# Design review: an antibody Fv against urease subunit gamma

Target, urease subunit gamma from *Sporosarcina pasteurii*: MHLNPAEKEKLQIFLASELLLRRKARGLKLNYPEAVAIITSFIMEGARDGKTVAMLMEEGKHVLTRDDVMEGVPEMIDDIQAEATFPDGTKLVTVHNPIS

Starting Fv: VH: QVQLVESGGGVVRPGRSLRLSCAASGFTFSDGRMNWVRQAPGKGLEWVAYIRGEKGEKYYRDSVKGRFTISRDDSKNTLYLQMNSLRTEDTAVYYCARLGSFRFRFSAIPSGMDVWGLGTTVTVSS VL: DIVMTQSPLSLSVTPGEPASISCRSSQSLSLSDGGMLLDWYLQKPGHSPQLLIYLLSNRASGVPDRFSGSGSGTEYTLKISRVEAEDVGVYYCMQKLRSSYTFGQGTKLEIK

Backbone model:
């Protein structure tokens, strides 16, 4: 299977997110790159699942709570932004203040 | 064109109150994280308070907790600092500063205080 | 609070020569693998502070490439490869690891 650089990155984010959800289930707090990976994966997978941009922008704010992450991580993330493939094309999704 | 302008400074006696304002222009104010930073005469910079959004987190240096309240009105593009129970050690130039944002791959993260006002002077003396 | 300690507190440099300013924190400023939460500011005489370097080593917009930042653990350095007359002022490091930001005490740079 040959993937272009963008497809490889999406696969890496998905795999990282799956591993990190297992860590979260064990009660380990997530650091900054881990939190970013999970929320980014949520955006990309939600678009493939047929959710709208508006749904992803709202639901993305509820993927992680302050208790899920290490101290300081919510303050390090202004927004998370990813291009996602929807049934009607590729669109940019931005989730502002995703861990409030 | 990005600009912050402070006002509301003055001379007051200890125990009194002042309200500082900071008018913002040239950027989307509601996206900005805002700070107050002060500088006593002949001294260094001292961070005072931080606010993320109208309903977001607020943080204060310990010496002002309970006396100072940071707030903002995004419809007016204005940041505020309510200063109660003022002390002589609160005498300083007060700067309004925006905490900037830096895009790194999938996230925007806070950079540094990239826009500063000219300051407003608060003098607390008996 | 995290204490930030600068050295030297005053520095006198011949134009065209390098300068180096150190900053030490009472704890590590690394929150994650993503970077060090350390900024550098310059306050020129009679002016408001201005951002020079953010997140350890990133130059702010309009800052010349003769300014660079580095460090690890609890030790950080601002370097100026060739000091110019316009570089006169007071340099501050600042930590933003926690919800209570702290500046160093400042380093005054003067021209010989």
């Amino acid at each position: 299977m040959h993937l272009n650089p963008a497809e490889k990155e999406k696969l890496q984010i998905f795999l990282a997110s799956e591993l990190l959800l297992r860590r979260k289930a064990r009660g380990l707090k997530l650091n900054y790159p881990e939190a970013v990976a999970i929320i980014t994966s949520f955006i990309m997978e939600g678009a493939r699942d047929g959710k709208t941009v508006a749904m992803l922008m709202e639901e993305g704010k509820h993927v992680l709570t302050r208790d899920d992450v290490m101290e300081g991580v919510p303050e390090m993330i202004d927004d998370i932004q990813a291009e996602a493939t929807f049934p009607d094309g590729t669109k940019l999704v931005t989730v502002h203040n995703p861990i409030s | 064109q990005v600009q912050l302008v402070e006002s509301g400074g003055g001379v007051v006696r200890p125990g009194r109150s002042l309200r500082l304002s900071c008018a913002a222009s040239g950027f989307t104010f509601s996206d900005g994280r805002m700070n107050w930073v002060r500088q006593a005469p002949g001294k260094g910079l001292e961070w005072v308070a931080y606010i993320r959004g109208e309903k977001g987190e607020k943080y204060y240096r310990d010496s002002v907790k309970g006396r100072f309240t940071i707030s903002r009105d995004d419809s007016k593009n204005t940041l505020y600092l309510q200063m109660n129970s003022l002390r002589t050690e609160d005498t300083a130039v007060y700067y309004c500063a925006r905490l900037g944002s830096f895009r790194f791959r999938f996230s925007a993260i806070p950079s540094g205080m990239d826009v500063w006002g000219l300051g407003t002077t608060v003098t607390v003396s008996s | 609070d995290i204490v930030m300690t600068q050295s030297p507190l005053s520095l006198s440099v011949t134009p065209g020569e390098p300068a180096s300013i150190s900053c030490r924190s009472s704890q590590s400023l690394s929150l994650s693998d993503g970077g060090m939460l350390l900024d550098w500011y310059l306050q020129k005489p009679g002016h408001s502070p201005q951002l020079l370097i953010y997140l350890l080593s990133n130059r702010a917009s309009g800052v010349p490439d003769r300014f660079s930042g580095s460090g690890s653990g609890t030790e950080y350095t601002l370097k100026i490869s060739r000091v110019e007359a316009e570089d006169v002022g007071v340099y501050y490091c600042m930590q933003k690891l926690r919800s209570s930001y702290t500046f160093g005490q400042g380093t005054k740079l003067e021209i010989k």

Binder residues are marked HC (heavy chain) or LC (light chain), and unmarked residues belong to the target. Numbering is sequential along each chain.

The site combines a helical face with an acidic stretch running from Glu71 into the strand at Asp78–Ala82. CDR-H3 pairs with that strand's backbone and reaches across the helices. CDR-H2 meets Arg66, Glu75 and Asn97, while the LC covers Glu71 and Met76.

All structures and binding effects here are computed rather than measured, and may be mistaken. Each candidate is compared with its parent, the best design so far.

## HC Glu54→Tyr

Tyrosine at HC 54 comes out ahead in the prediction. The glutamate has no stable partner, whereas the ring rests against His96, probably adding useful buried surface. The HC Gly53 backbone also gains a hydrogen bond to Asn97. This candidate becomes the parent.

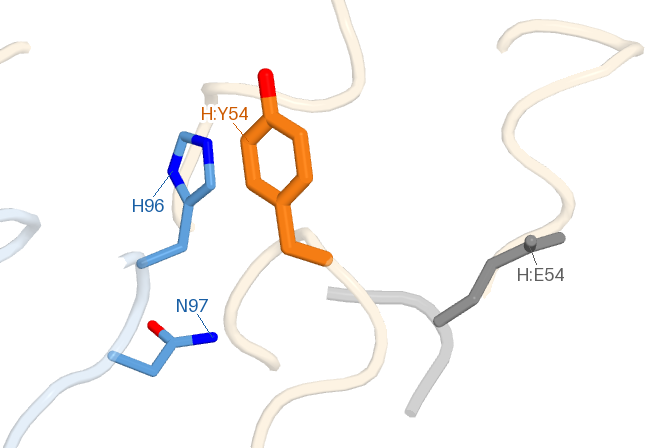
HC Glu54→Tyr beside His96 and Asn97, with the old side chain in gray overlaid on the new pose, the new one in orange and target residues in blue. In every panel, a dashed line is a polar contact in that particular model; the text follows the consensus of the predictions, so the two can differ.

## HC Ile109→Trp + LC Ser32→Leu

This pair ranks lower than the parent. Tryptophan keeps the isoleucine's contacts with Tyr32 and Met76 and adds a hydrogen bond to Tyr32, but HC Phe106 loses touch with Met44. Leucine stays against Met70 and cannot make the serine's hydrogen bond to Asn31. Either crowding in CDR-H3 or the lost polar contact could be responsible.

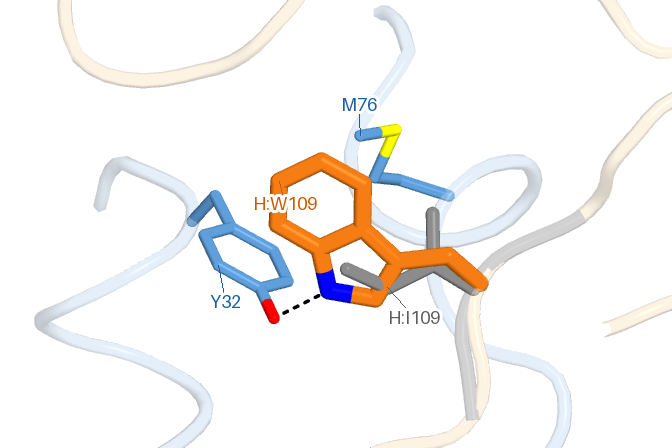
HC Ile109→Trp with Tyr32 and Met76.

## HC Phe106→Leu

With leucine at HC 106, the candidate falls behind in the prediction. Phenylalanine fills a pocket lined by Glu9, Ile13, Thr40, Met44 and Ala82. Leucine preserves the backbone hydrogen bond with Gln81, but its side chain reaches only Val36 and Thr40. The pocket appears to need a ring's breadth as well as hydrophobicity.

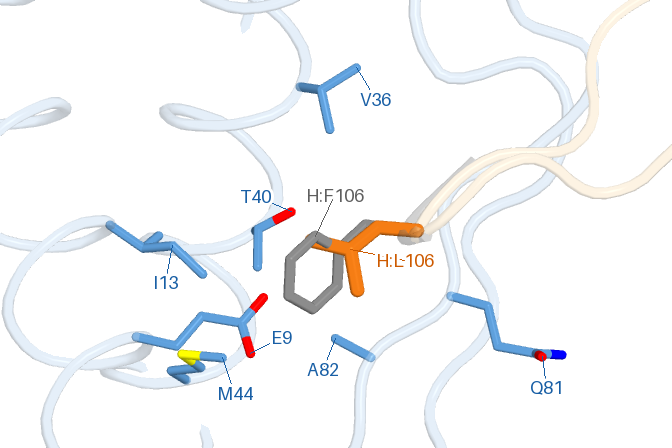
HC Phe106→Leu among Glu9, Ile13, Val36, Thr40, Met44, Gln81 and Ala82.

## HC Tyr54→Gly

Glycine here ranks slightly lower. The contact with His96 disappears, leaving only a glancing approach to Asn97, and HC Arg52 loses its salt bridge to Asp78. The result fits a modest contribution from the ring, though a more flexible loop may also matter.

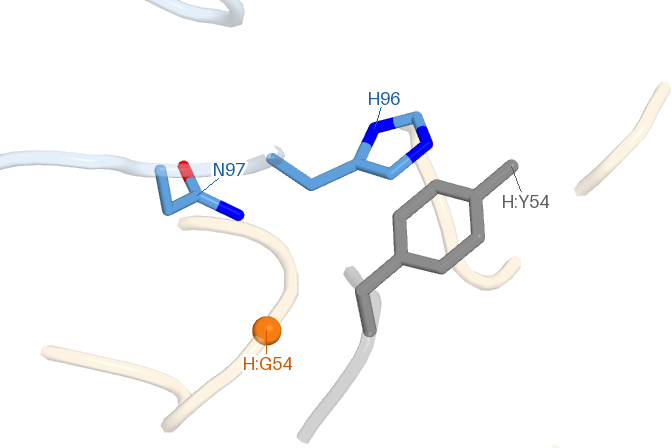
HC Tyr54→Gly near His96 and Asn97.

## HC Arg103→Lys + HC Ser107→Val

Together, these mutations come out behind in the prediction. Lysine keeps a hydrogen bond to Gln81 but, despite its matching charge, loses arginine's salt bridge to Asp79. Valine trades serine's hydrogen bond to Tyr32 for nonpolar contact with Val36 and Ile77. The new packing apparently fails to repay the polar losses, although the two effects cannot be separated.

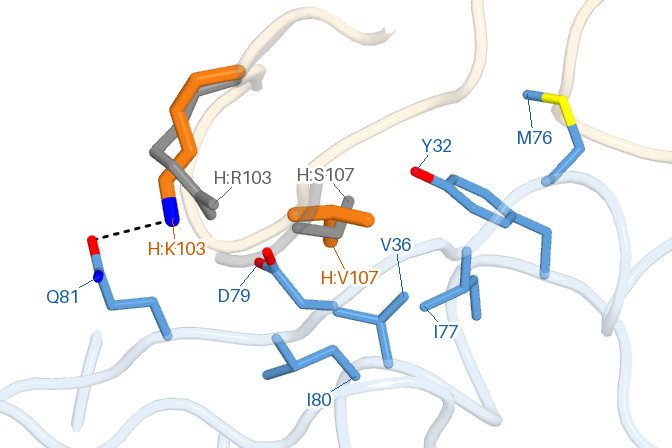
HC Arg103→Lys + HC Ser107→Val with Tyr32, Val36, Ile77, Asp79 and Gln81.

## HC Arg103→Tyr + HC Ile109→Phe

The doubly aromatic candidate ranks far lower. Tyrosine replaces the Asp79 salt bridge with a hydrogen bond and gives up Gln81. Phenylalanine retains Met76 but no longer lies against Tyr32. Weakening the loop's hold on strand and helix at once may explain the large predicted drop.

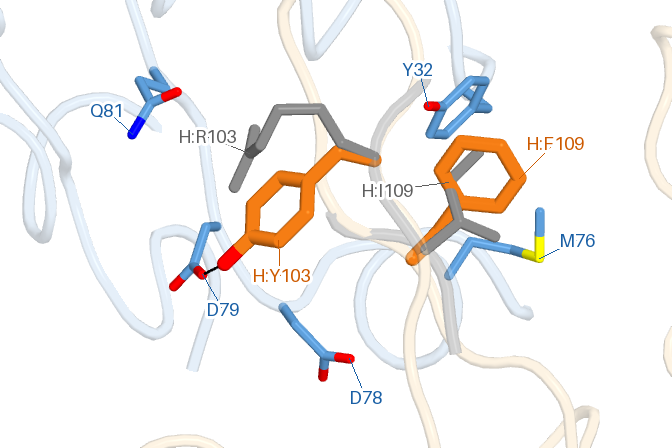
HC Arg103→Tyr + HC Ile109→Phe with Tyr32, Met76, Asp78, Asp79 and Gln81.

## LC Ser32→Gln

Glutamine at LC 32 ranks about level with the parent. Like serine, it touches Met70 and hydrogen-bonds to Asn31, now through its backbone. The longer side chain seems to add little, and the parent keeps serine.

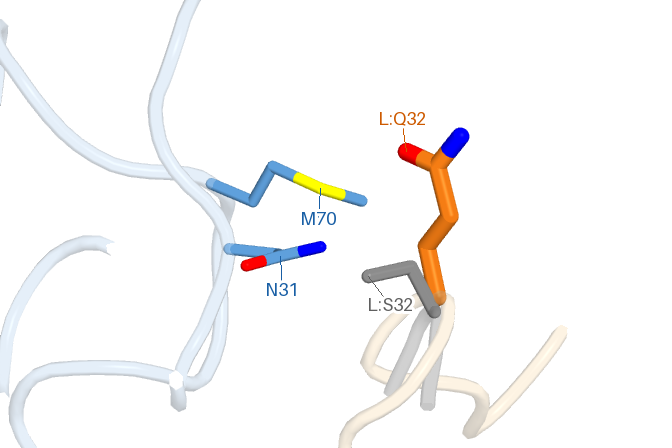
LC Ser32→Gln beside Asn31 and Met70.

## LC Leu97→His

The prediction is essentially unchanged by this histidine. It lies against Glu71 and Gly72 as leucine does, and an added backbone hydrogen bond with Gly72 brings no evident benefit. The mutation is not carried forward.

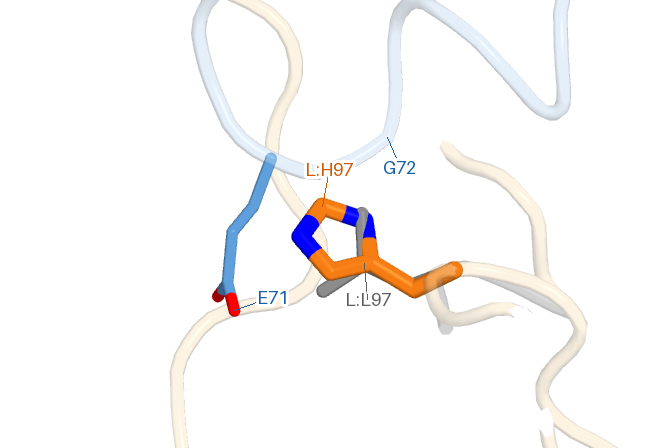
LC Leu97→His with Glu71 and Gly72.

## HC Arg103→His

Histidine at HC 103 ranks lower. Arginine reaches Asp79 and Gln81, while the shorter, mostly neutral histidine makes no lasting target contact. This single mutation suggests that arginine's reach and charge matter, consistent with the lysine and tyrosine candidates, which also lose the salt bridge.

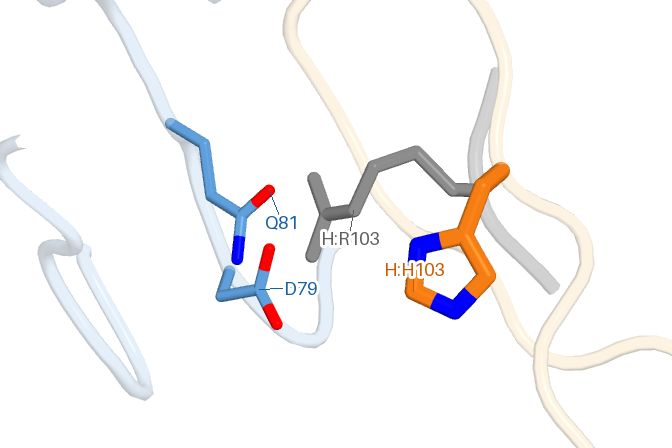
HC Arg103→His with Asp79 and Gln81.

## HC Tyr50→Lys + HC Gly53→Thr

This CDR-H2 pair comes out behind in the prediction. Lysine forms a salt bridge with Glu75, which tyrosine only brushes, and threonine keeps glycine's backbone bond to Asn97. However, HC Arg52 loses its bonds to Asp78 and the Ile77 backbone, and HC Arg33 loses its bond to the Glu75 backbone. Disturbing that network plausibly outweighs the new charge pairing.

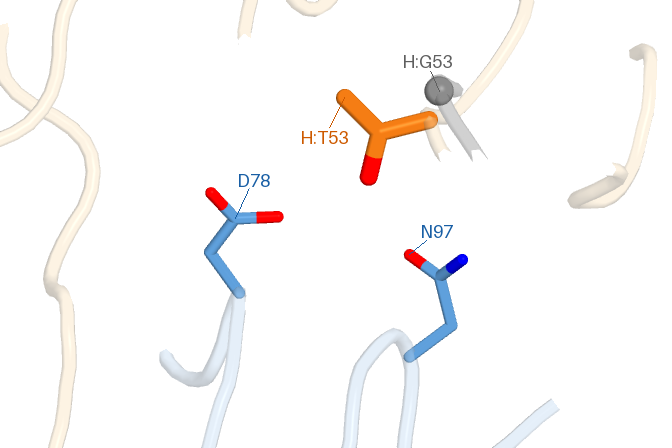
HC Gly53→Thr near Asp78 and Asn97.

## HC Gly53→His + LC Ser32→His

With both histidines, the candidate ranks lower. HC His53 loses the backbone bond to Asn97 and merely grazes Asp78 and His96, while neighbouring HC Arg52 gives up hydrogen bonds to Pro74, Ile77 and Asn97. LC His32 keeps Met70 but drops the bond to Asn31. A side chain at HC 53 may again be displacing the arginine, though neither candidate isolates that effect.

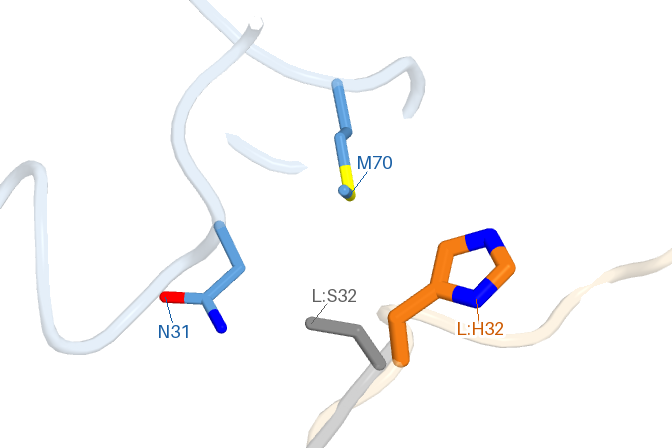
LC Ser32→His beside Asn31 and Met70.

## LC Leu97→Lys

Lysine at LC 97 comes out about even in the prediction, so the parent stands. It stays against Glu71 without forming a salt bridge and loses contact with Gly72. An opposite charge nearby does not guarantee an ion pair.

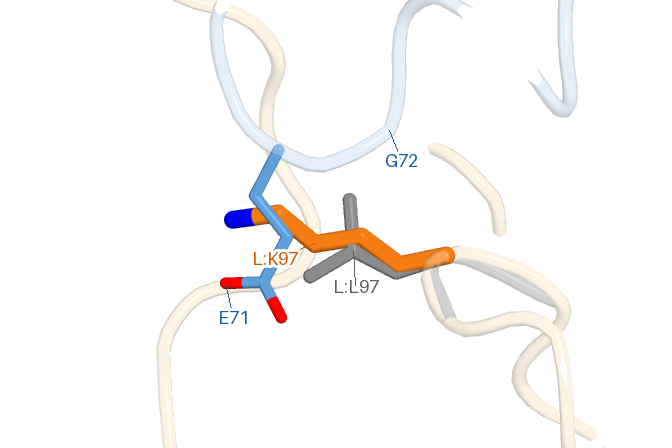
LC Leu97→Lys with Glu71 and Gly72.

## HC Gly56→Thr

The threonine candidate ranks lower. Glycine's faint contact with Asn97 vanishes, HC Arg52 stops resting against that residue, and HC Lys55 moves close to the like-charged Lys61. Glycine may allow a turn geometry that a branched residue resists.

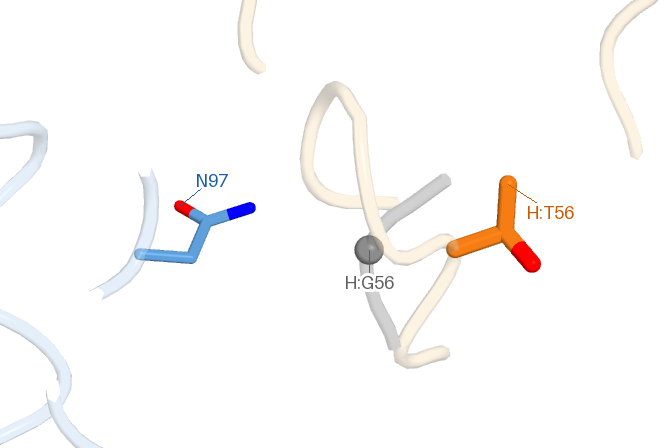
HC Gly56→Thr near Asn97.

## LC Leu97→Val

Valine at LC 97 ranks higher and joins the parent. Its own contacts do not explain this: leucine sits against Glu71 and Gly72, whereas valine only skims Gly72 and Glu75. Elsewhere, LC Ser99 meets Glu75, HC Ser107 meets Val36 and the HC Tyr54 backbone bonds to Asn97. The smaller side chain may let the Fv settle more comfortably.

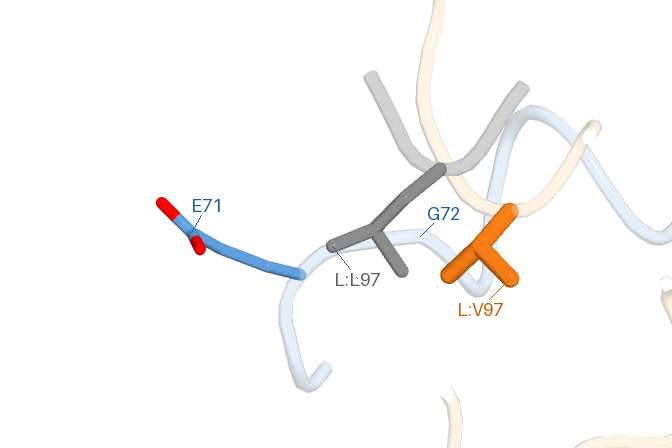
LC Leu97→Val with Glu71 and Gly72.

## HC Phe106→Tyr + HC Ala108→Thr

This CDR-H3 pair comes out ahead in the prediction and is kept. Tyrosine preserves phenylalanine's pocket contacts and adds a hydrogen bond to Glu9. Threonine retains alanine's backbone pairing with Asp78 and Asp79, while adding packing against Asp78 and a hydrogen bond to Asp79. Both place a hydroxyl near an acidic group without sacrificing existing contacts, so either or both could supply the gain.

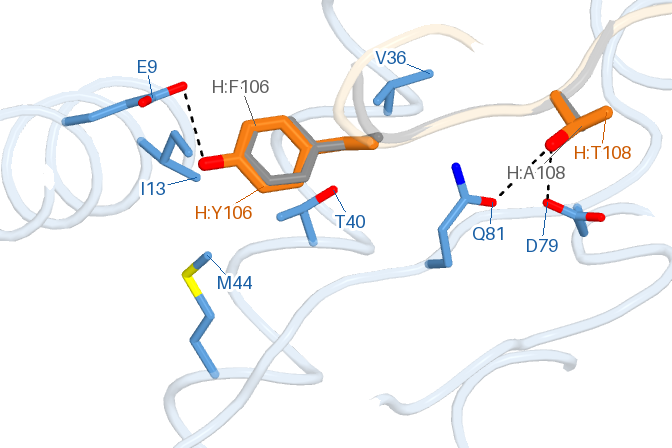
HC Phe106→Tyr + HC Ala108→Thr with Glu9, Ile13, Thr40, Met44, Asp79 and Gln81.

## HC Glu54→Tyr + HC Phe106→Tyr + HC Ala108→Thr + LC Leu97→Val

The design carrying these mutations is the best overall. It ranks far higher than the starting Fv, and its interface is predicted with confidence.

Final Fv: VH: QVQLVESGGGVVRPGRSLRLSCAASGFTFSDGRMNWVRQAPGKGLEWVAYIRGYKGEKYYRDSVKGRFTISRDDSKNTLYLQMNSLRTEDTAVYYCARLGSFRFRYSTIPSGMDVWGLGTTVTVSS VL: DIVMTQSPLSLSVTPGEPASISCRSSQSLSLSDGGMLLDWYLQKPGHSPQLLIYLLSNRASGVPDRFSGSGSGTEYTLKISRVEAEDVGVYYCMQKVRSSYTFGQGTKLEIK

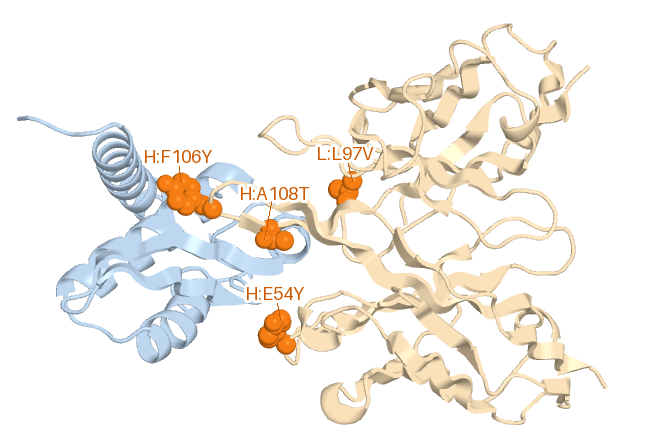
The final complex, with the target in pale blue, the binder in pale orange and the mutated side chains as orange spheres.

## What this target wants from a binder

The predictions favor a CDR-H3 that pairs with the Asp78–Gln81 backbone and fills the adjacent pocket with an aromatic ring at HC 106. Tyrosine there with threonine at HC 108 is the best combination tried. HC Ser107 supplies a hydrogen bond to Tyr32, while HC Ile109, HC Pro110, LC Leu31 and LC Leu37 give Met76 nonpolar cover. Arginine is preferred at HC 103, although its contacts do not persist in the final model.

Around that core, the predictions favor a ring at HC 54 against His96, compact valine at LC 97, and serine or glutamine at LC 32. Charge pairs complete the interface: HC Arg33 and HC Arg52 with Asp78, HC Arg105 with Glu9, LC Arg98 with Glu71, and HC Glu57 with Arg66.

They disfavor shrinking HC 106 and replacing HC Gly56 with threonine. Aromatics at HC 109 and side chains at HC 53 also look risky, though these appear only in paired mutations. Extra lysines near the acidic stretch bring no predicted gain, so preserving the existing polar network looks more useful than adding charge.